The target is the allene oxide cyclase barrel-like domain-containing protein from Euzebyales.

Target sequence: MAMAGHGGESRGQLLIVRTRGVRDAFVDVGQRGESPGDFILFEETVRDRNGGRVIGRDSVRGELALRTFTIEGTIQIFRKGKIRVASTVFGQRDNAYAVTGGTGAYKGVGGELSVFDLAGGDTLLVFDLVR

Starting minibinder sequence: MKKEKFEVTVNGKKVEKTRDELIELLKSTKEKLKKAGGEDRPYLIDQYGEIIKLLLGEDMKEETLEKIVEMVKKADVVTVVDDDDKPIIVPTKN

The predicted pose of the binder on its target:
Amino acid sequence: MAMAGHGGESRGQLLIVRTRGVRDAFVDVGQRGESPGDFILFEETVRDRNGGRVIGRDSVRGELALRTFTIEGTIQIFRKGKIRVASTVFGQRDNAYAVTGGTGAYKGVGGELSVFDLAGGDTLLVFDLVR
Amino acid sequence: MKKEKFEVTVNGKKVEKTRDELIELLKSTKEKLKKAGGEDRPYLIDQYGEIIKLLLGEDMKEETLEKIVEMVKKADVVTVVDDDDKPIIVPTKN
């Protein structure tokens, strides 16, 4: 059944933030060395475009599977809201993550996150959001 | 609050722009690119990329900048999160 008057297209909205790693921890589960079930915890700050002021934070969990890496996380932008992401990474050039929801200013968002490494070690997160 | 200034190349000359002026220049440059042909197009492409780099951070690798420029061209609205949190409104094609 078609919705009356609303077969419409979603409008793309990019939200772009810079992040910098603060700490990580590798949790070796079971067998010594890298094995399925091991996981990594990352914490980052969200920074302004020049990498100076901290304007948010994120917390990410990644789990090692057989030949892939599963990831989920939440990006908080202070005074705005949170965005949740999740994906399975199938290779080194696989930098896309699903946006699975949000809170506050980002309530109801979906879409895609693209992750780009910057020179010097910071990361640029480019959210292509839909609502 | 302080107005940060950026040095950007316009018509082959270095000029200083505030963030708001860069955003307006980005919009103008995109509109000119829709109409541009021949000799002016390469300069306008370079200007568009330079403005994006200034707005997002100068430490972008060239490959990353190229990908982001393409994403920005397709978007209806681009928001770069910083202290001012002002959206970059990119005109759509019709």

All structures and binding changes described here were computed predictions, not measurements.

The first round tried Ala75Gln in the binder, and predicted affinity decreased sharply. Ala75, in the loop before the binder's third strand, had rested against target Leu14, and with glutamine there was no reliable model of the complex. A longer, polar side chain probably fitted poorly beside that leucine. The starting design remained the parent, the best design so far.

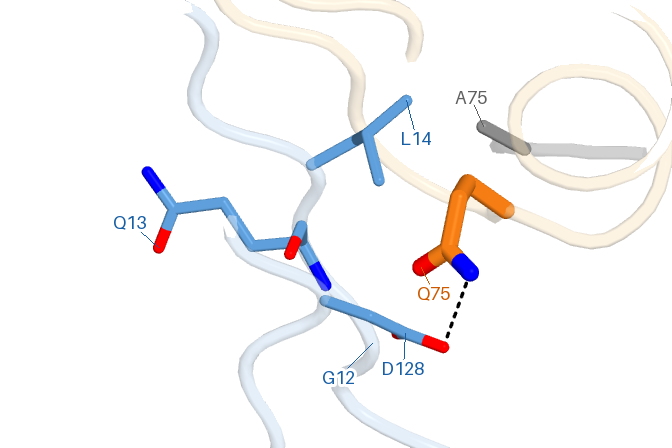
Ala75Gln near target Gly12, Gln13 and Leu14, with the old side chain gray, the new one orange and target residues blue. These views use one predicted model apiece and draw its polar contacts as dashes; the discussion ignores those that don't recur across predictions.

Round two, Asp85Val, also brought a large decrease in predicted affinity. The binder's loop residue Asp85 had formed a salt bridge with target Lys80. Valine cannot pair with a positive charge, which may be why the variant could not be placed with confidence.

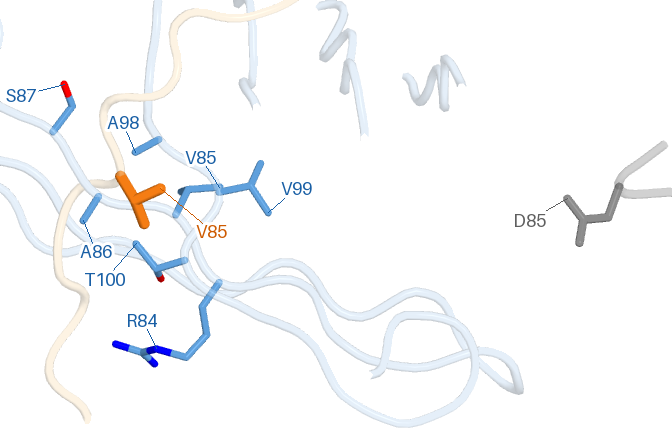
Asp85Val, overlaid on the parent's pose, with target Arg84, Val85, Ala86 and Ser87.

With Tyr48Phe in round three, predicted affinity increased greatly. Neither side chain at this position in the binder's second helix kept a steady contact with the target, so the contacts did not explain the gain. Removing the hydroxyl may have improved the binder's own packing. This variant became the parent.

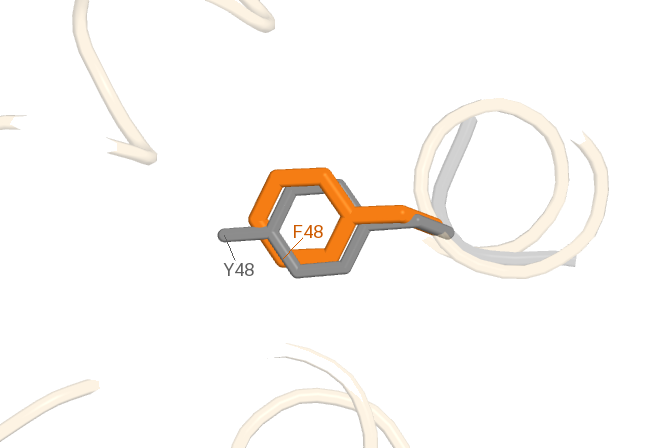
Tyr48Phe, with no target residue close enough to be drawn.

Round four combined Thr64Pro/Val77Leu/Lys93Gln, and predicted affinity decreased steeply. In the parent, binder Thr64 lay against target Phe116, while binder Val77 touched target Gln13 and hydrogen-bonded to the backbone of target Leu14. Binder Lys93 had no lasting partner. Proline may have disrupted the binder's third helix, but with no dependable pose, the three effects could not be separated.

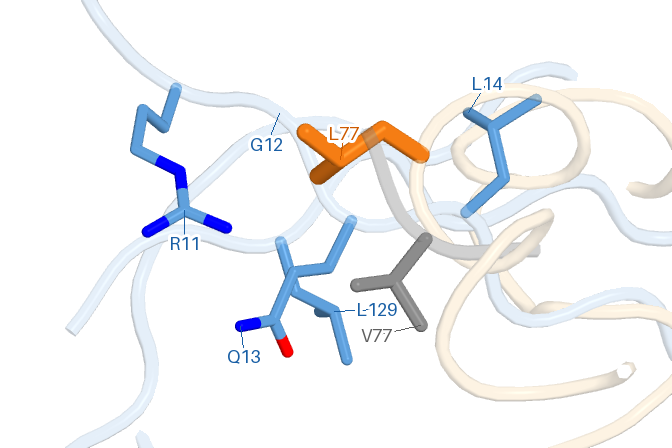
Val77Leu, overlaid on the parent's pose, beside target Arg11, Gly12, Gln13 and Leu14.

Asp76Glu/Val78Trp/Asp82Thr, in round five, decreased predicted affinity by a wide margin. Binder Asp76 had made a salt bridge with target Arg11 and a backbone hydrogen bond with target Gly12. Binder Val78 and Asp82 had touched target Leu14 and Asp48, respectively. No convincing complex emerged, perhaps because tryptophan was too bulky for the strand position, though it was not tested alone.

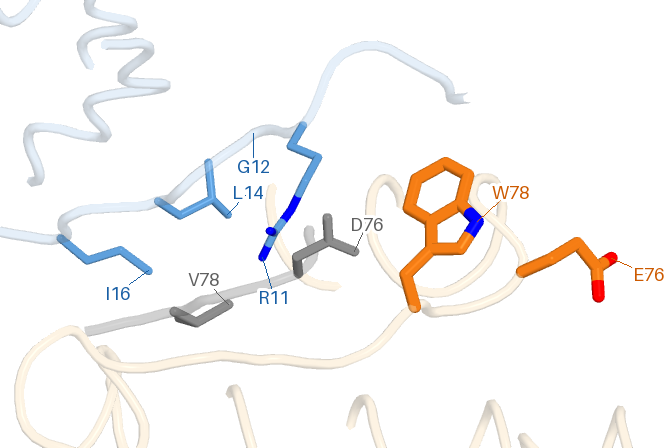
Val78Trp and Asp76Glu, overlaid on the parent's pose, with target Arg11, Gly12, Leu14 and Ile16.

Round six tested Asp83Glu alone and gave a large decrease in predicted affinity. The binder's Asp83 had sat in a loop, paired with target Arg53 but close to the like charge of target Asp48. Glutamate kept the charge and added only one methylene, so the contacts offered no clear reason why the pose became uncertain.

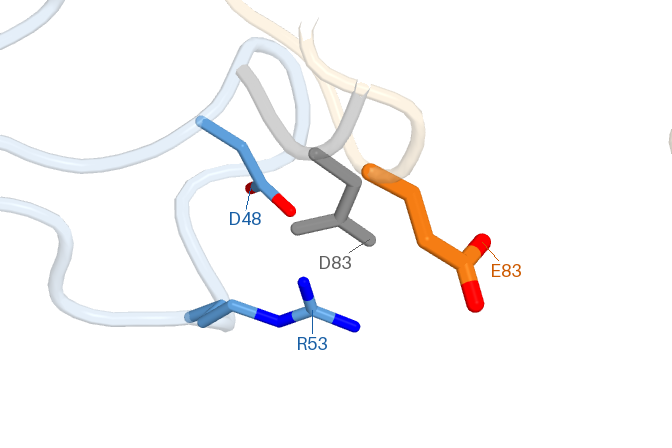
Asp83Glu with target Asp48 and Arg53.

In round seven, Asp59Val/Ile68Ala/Asp83Trp decreased predicted affinity severely. The binder's loop residue Asp59 had bridged to target Arg18, touched target Leu118 and hydrogen-bonded to the backbone of target Ala119. Binder Ile68, in the third helix, had covered target Phe116 and Val126. These substitutions removed the acids facing target Arg18 and Arg53 and shrank a hydrophobic contact, and any of those losses could explain the lack of a credible pose.

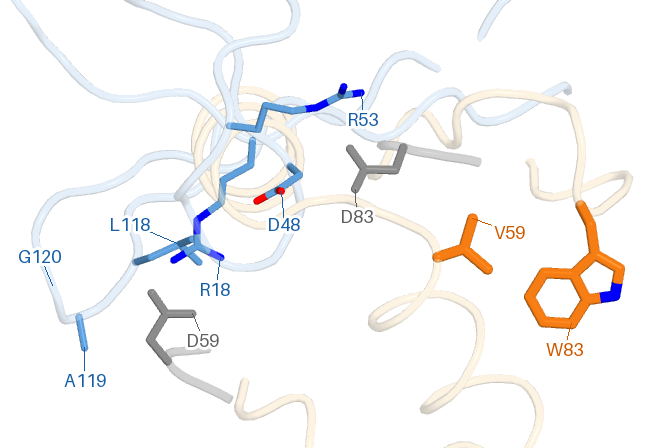
Asp83Trp and Asp59Val, overlaid on the parent's pose, with target Arg18, Asp48, Arg53, Leu118 and Ala119.

Round eight tried Leu33Ile, and predicted affinity decreased. This position in the binder's first helix had no steady target contact before or after, so any effect was presumably indirect. The Tyr48Phe design stayed the parent.

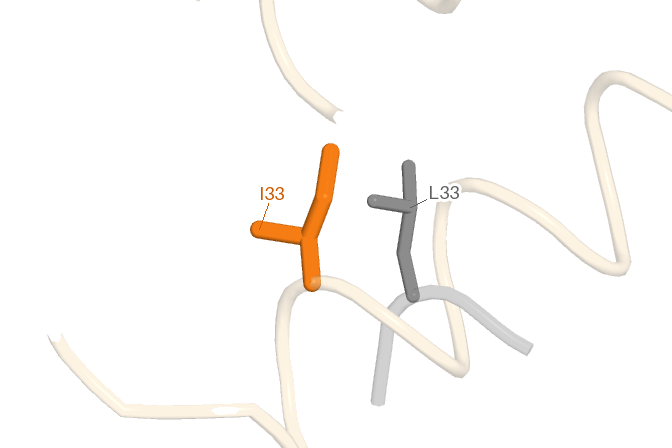
Leu33Ile, with no target residue within drawing distance.

Glu4Asp/Ile68Trp/Val77Ser followed in round nine, with a steep decrease in predicted affinity. The substitutions shortened the binder acid that had paired with target Arg49, put a large ring where isoleucine had met target Phe116 and Val126, and placed serine, a weaker strand former, opposite target Gln13. Each was a plausible reason why the binding mode was left unresolved.

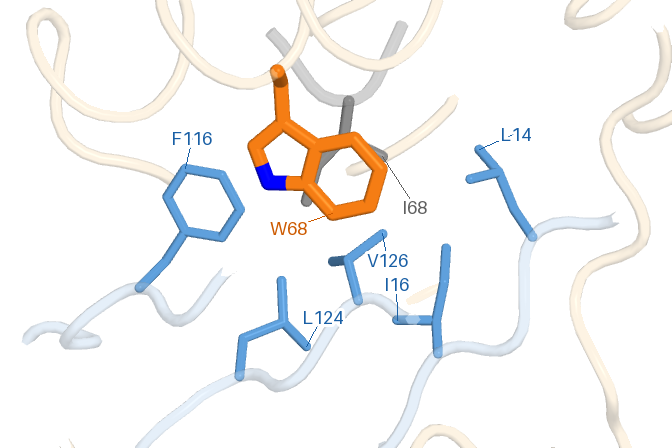
Ile68Trp among target Leu14, Ile16, Phe116, Leu124 and Val126.

For Glu4Arg/Ile68Asn/Asp76Asn in round ten, predicted affinity again decreased greatly, and no trustworthy pose was found. The charge facing target Arg49 was reversed, the one facing target Arg11 was neutralized, and a polar amide replaced the isoleucine over target Phe116. Small, large and polar replacements for binder Ile68 had now all fared badly, although always alongside other substitutions.

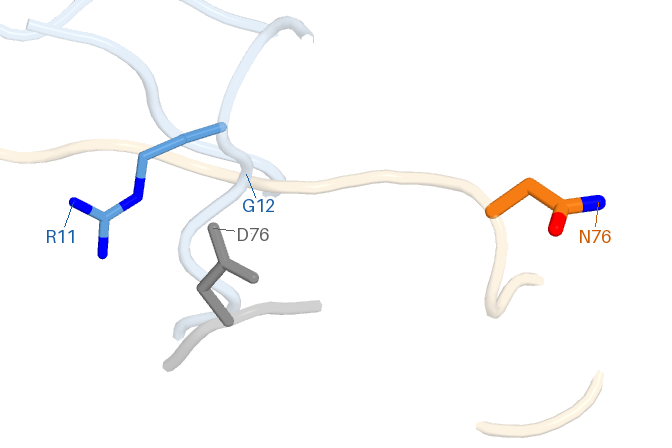
Asp76Asn, overlaid on the parent's pose, beside target Arg11 and Gly12.

Round eleven brought together Leu33Ile/Val77Ile/Asp83Glu, and predicted affinity increased. Binder Ile77 kept valine's contact with target Gln13 and its backbone bond to target Leu14, as suits a beta-branched residue in a strand. Binder Glu83 kept the salt bridge to target Arg53, now also lay against that side chain, and no longer sat close to target Asp48. Binder Ile33 remained without a steady contact.

Both Leu33Ile and Asp83Glu had been unfavorable alone, so their effects apparently depended on context. Val77Ile may have made the difference, but it was never tested by itself. All three were carried into the new parent.

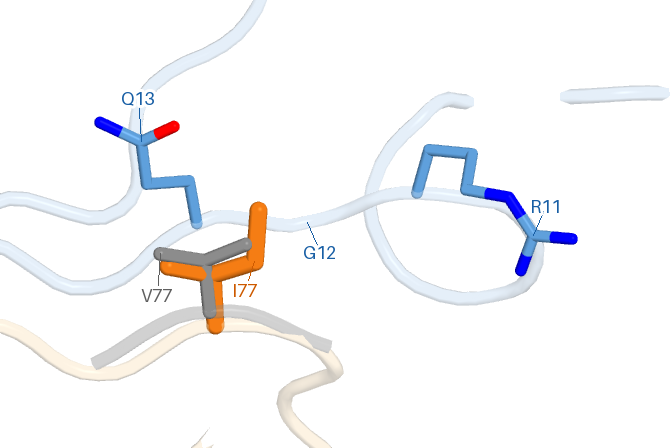
Val77Ile beside target Arg11, Gly12 and Gln13.

In round twelve, Val78Leu produced a large decrease in predicted affinity. Binder Val78 had touched target Leu14, and leucine reached target Ile16 as well. Elsewhere, binder Thr79 gained a hydrogen bond to target Gln13, but binder Leu56 lost its hydrogen bond to target Arg18, and binder Arg19 lost its packing against target Arg49. The larger side chain may have shifted the fit, and its extra contact did not compensate.

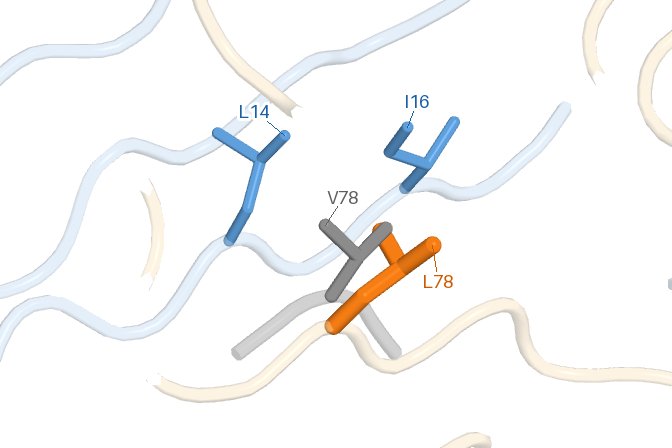
Val78Leu with target Leu14 and Ile16.

Round thirteen tested Ile52Leu/Met60Leu/Lys73Leu, and predicted affinity increased. The binder's loop residue Met60 had only grazed target Leu118 and Leu124, whereas leucine settled against Leu118. Binder positions 52 and 73, both helical, made no steady target contact before or after. Binder Val78 also reached target Ile16, while binder Asp76 lost its backbone bond to target Gly12. Firmer hydrophobic packing was a reasonable explanation, though no single substitution could be credited. The triple variant became the parent.

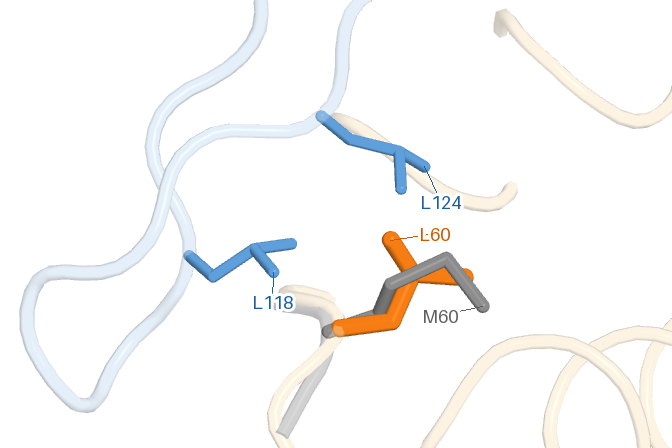
Met60Leu with target Leu118 and Leu124.

Next, in round fourteen, Lys74Arg/Asp82Glu/Asp85Met decreased predicted affinity sharply. Binder Arg74 lacked the backbone hydrogen bond that lysine had made to target Arg11. Binder Glu82 lost aspartate's salt bridge to target Arg49 and only brushed target Asp48. Binder Met85 still touched target Lys80 but could not pair with its charge. Together with round two, this suggested that an acid at position 85 mattered.

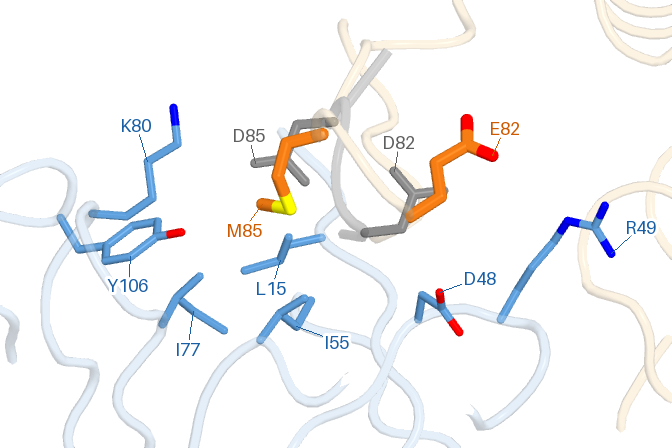
Asp85Met and Asp82Glu with target Asp48, Arg49, Ile55 and Lys80.

Predicted affinity decreased greatly with Asp59Asn/Met71Ala/Lys74Glu in round fifteen, and the complex could not be modelled with confidence. Asparagine removed the charge paired with target Arg18, and glutamate reversed the charge of a binder residue whose backbone had bonded to target Arg11. Binder Met71 had spanned target Leu14, Phe116 and Val126 from the third helix, and alanine was probably too small to cover that patch.

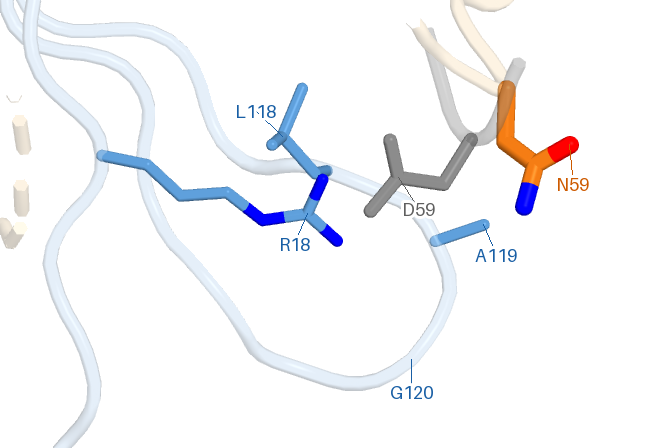
Asp59Asn with target Arg18, Leu118, Ala119 and Gly120.

Round sixteen tried Pro91Gly, which decreased predicted affinity. Neither residue in this binder loop held on to the target, but contacts shifted elsewhere, with binder Val81 trading target Ile77 for target Ile55. Glycine's flexibility may have loosened the binder, though the contacts did not settle the cause.

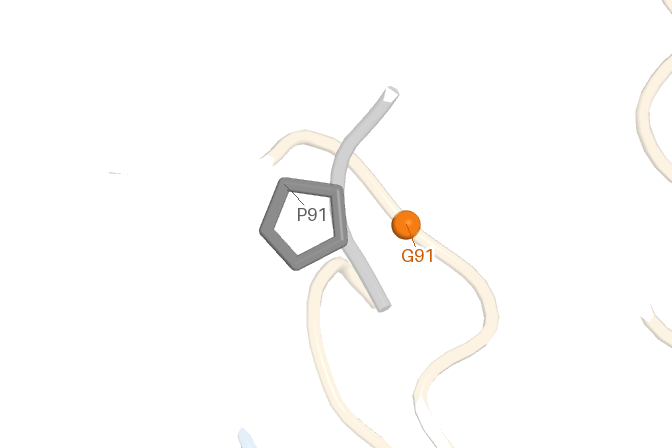
Pro91Gly, with no target residue near enough to be shown.

In round seventeen, Leu56Phe/Asp59Val/Val81Ser gave a large decrease in predicted affinity and no reliable pose. Binder Leu56, in the second helix, had lain against target Ile16. Binder Val81 had nestled among target Leu15, Val17 and Ile77 while bonding to the backbone of target Ile16. Crowding by phenylalanine, loss of the salt bridge to target Arg18 and a polar serine in a hydrophobic spot could each have contributed.

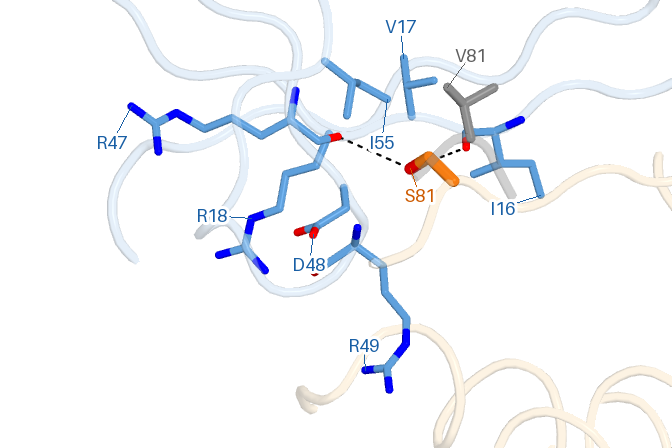
Val81Ser with target Ile16, Val17, Arg18 and Ile55.

The best design overall came from round thirteen and carried Leu33Ile/Tyr48Phe/Ile52Leu/Met60Leu/Lys73Leu/Val77Ile/Asp83Glu. Its interface was modelled with confidence, and its predicted affinity was far higher than that of the starting design.

Final sequence: MKKEKFEVTVNGKKVEKTRDELIELLKSTKEKIKKAGGEDRPYLIDQFGEILKLLLGEDLKEETLEKIVEMVLKADIVTVVDEDDKPIIVPTKN

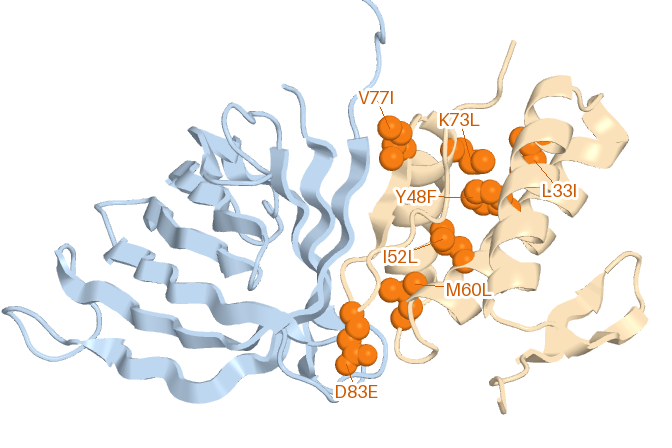
The final complex, with the target pale blue, the binder pale orange and side chains that differ from the start as orange spheres.

For this target, the predictions favored a binder that paired its backbone with target Leu14 and Ile16, using beta-branched residues at binder Ile77, Val78, Thr79 and Val81. They favored medium-sized hydrophobic side chains at binder Leu56, Leu60, Ile68 and Met71 to cover target Leu14, Ile16, Phe116, Leu118 and Val126, with a small alanine at binder position 75. Around that core, they favored acids at binder positions 59, 82, 83 and 85, facing target Arg18, Arg49, Arg53 and Lys80. Phenylalanine was strongly preferred over tyrosine at binder position 48, despite making no steady target contact.

The predictions argued against enlarging binder Ala75 or Val78 and against removing the acid at position 85. On weaker evidence from combined substitutions, they also disfavored neutralizing binder Asp59, putting proline in the third helix, or making the hydrophobic contacts much smaller, bulkier or polar.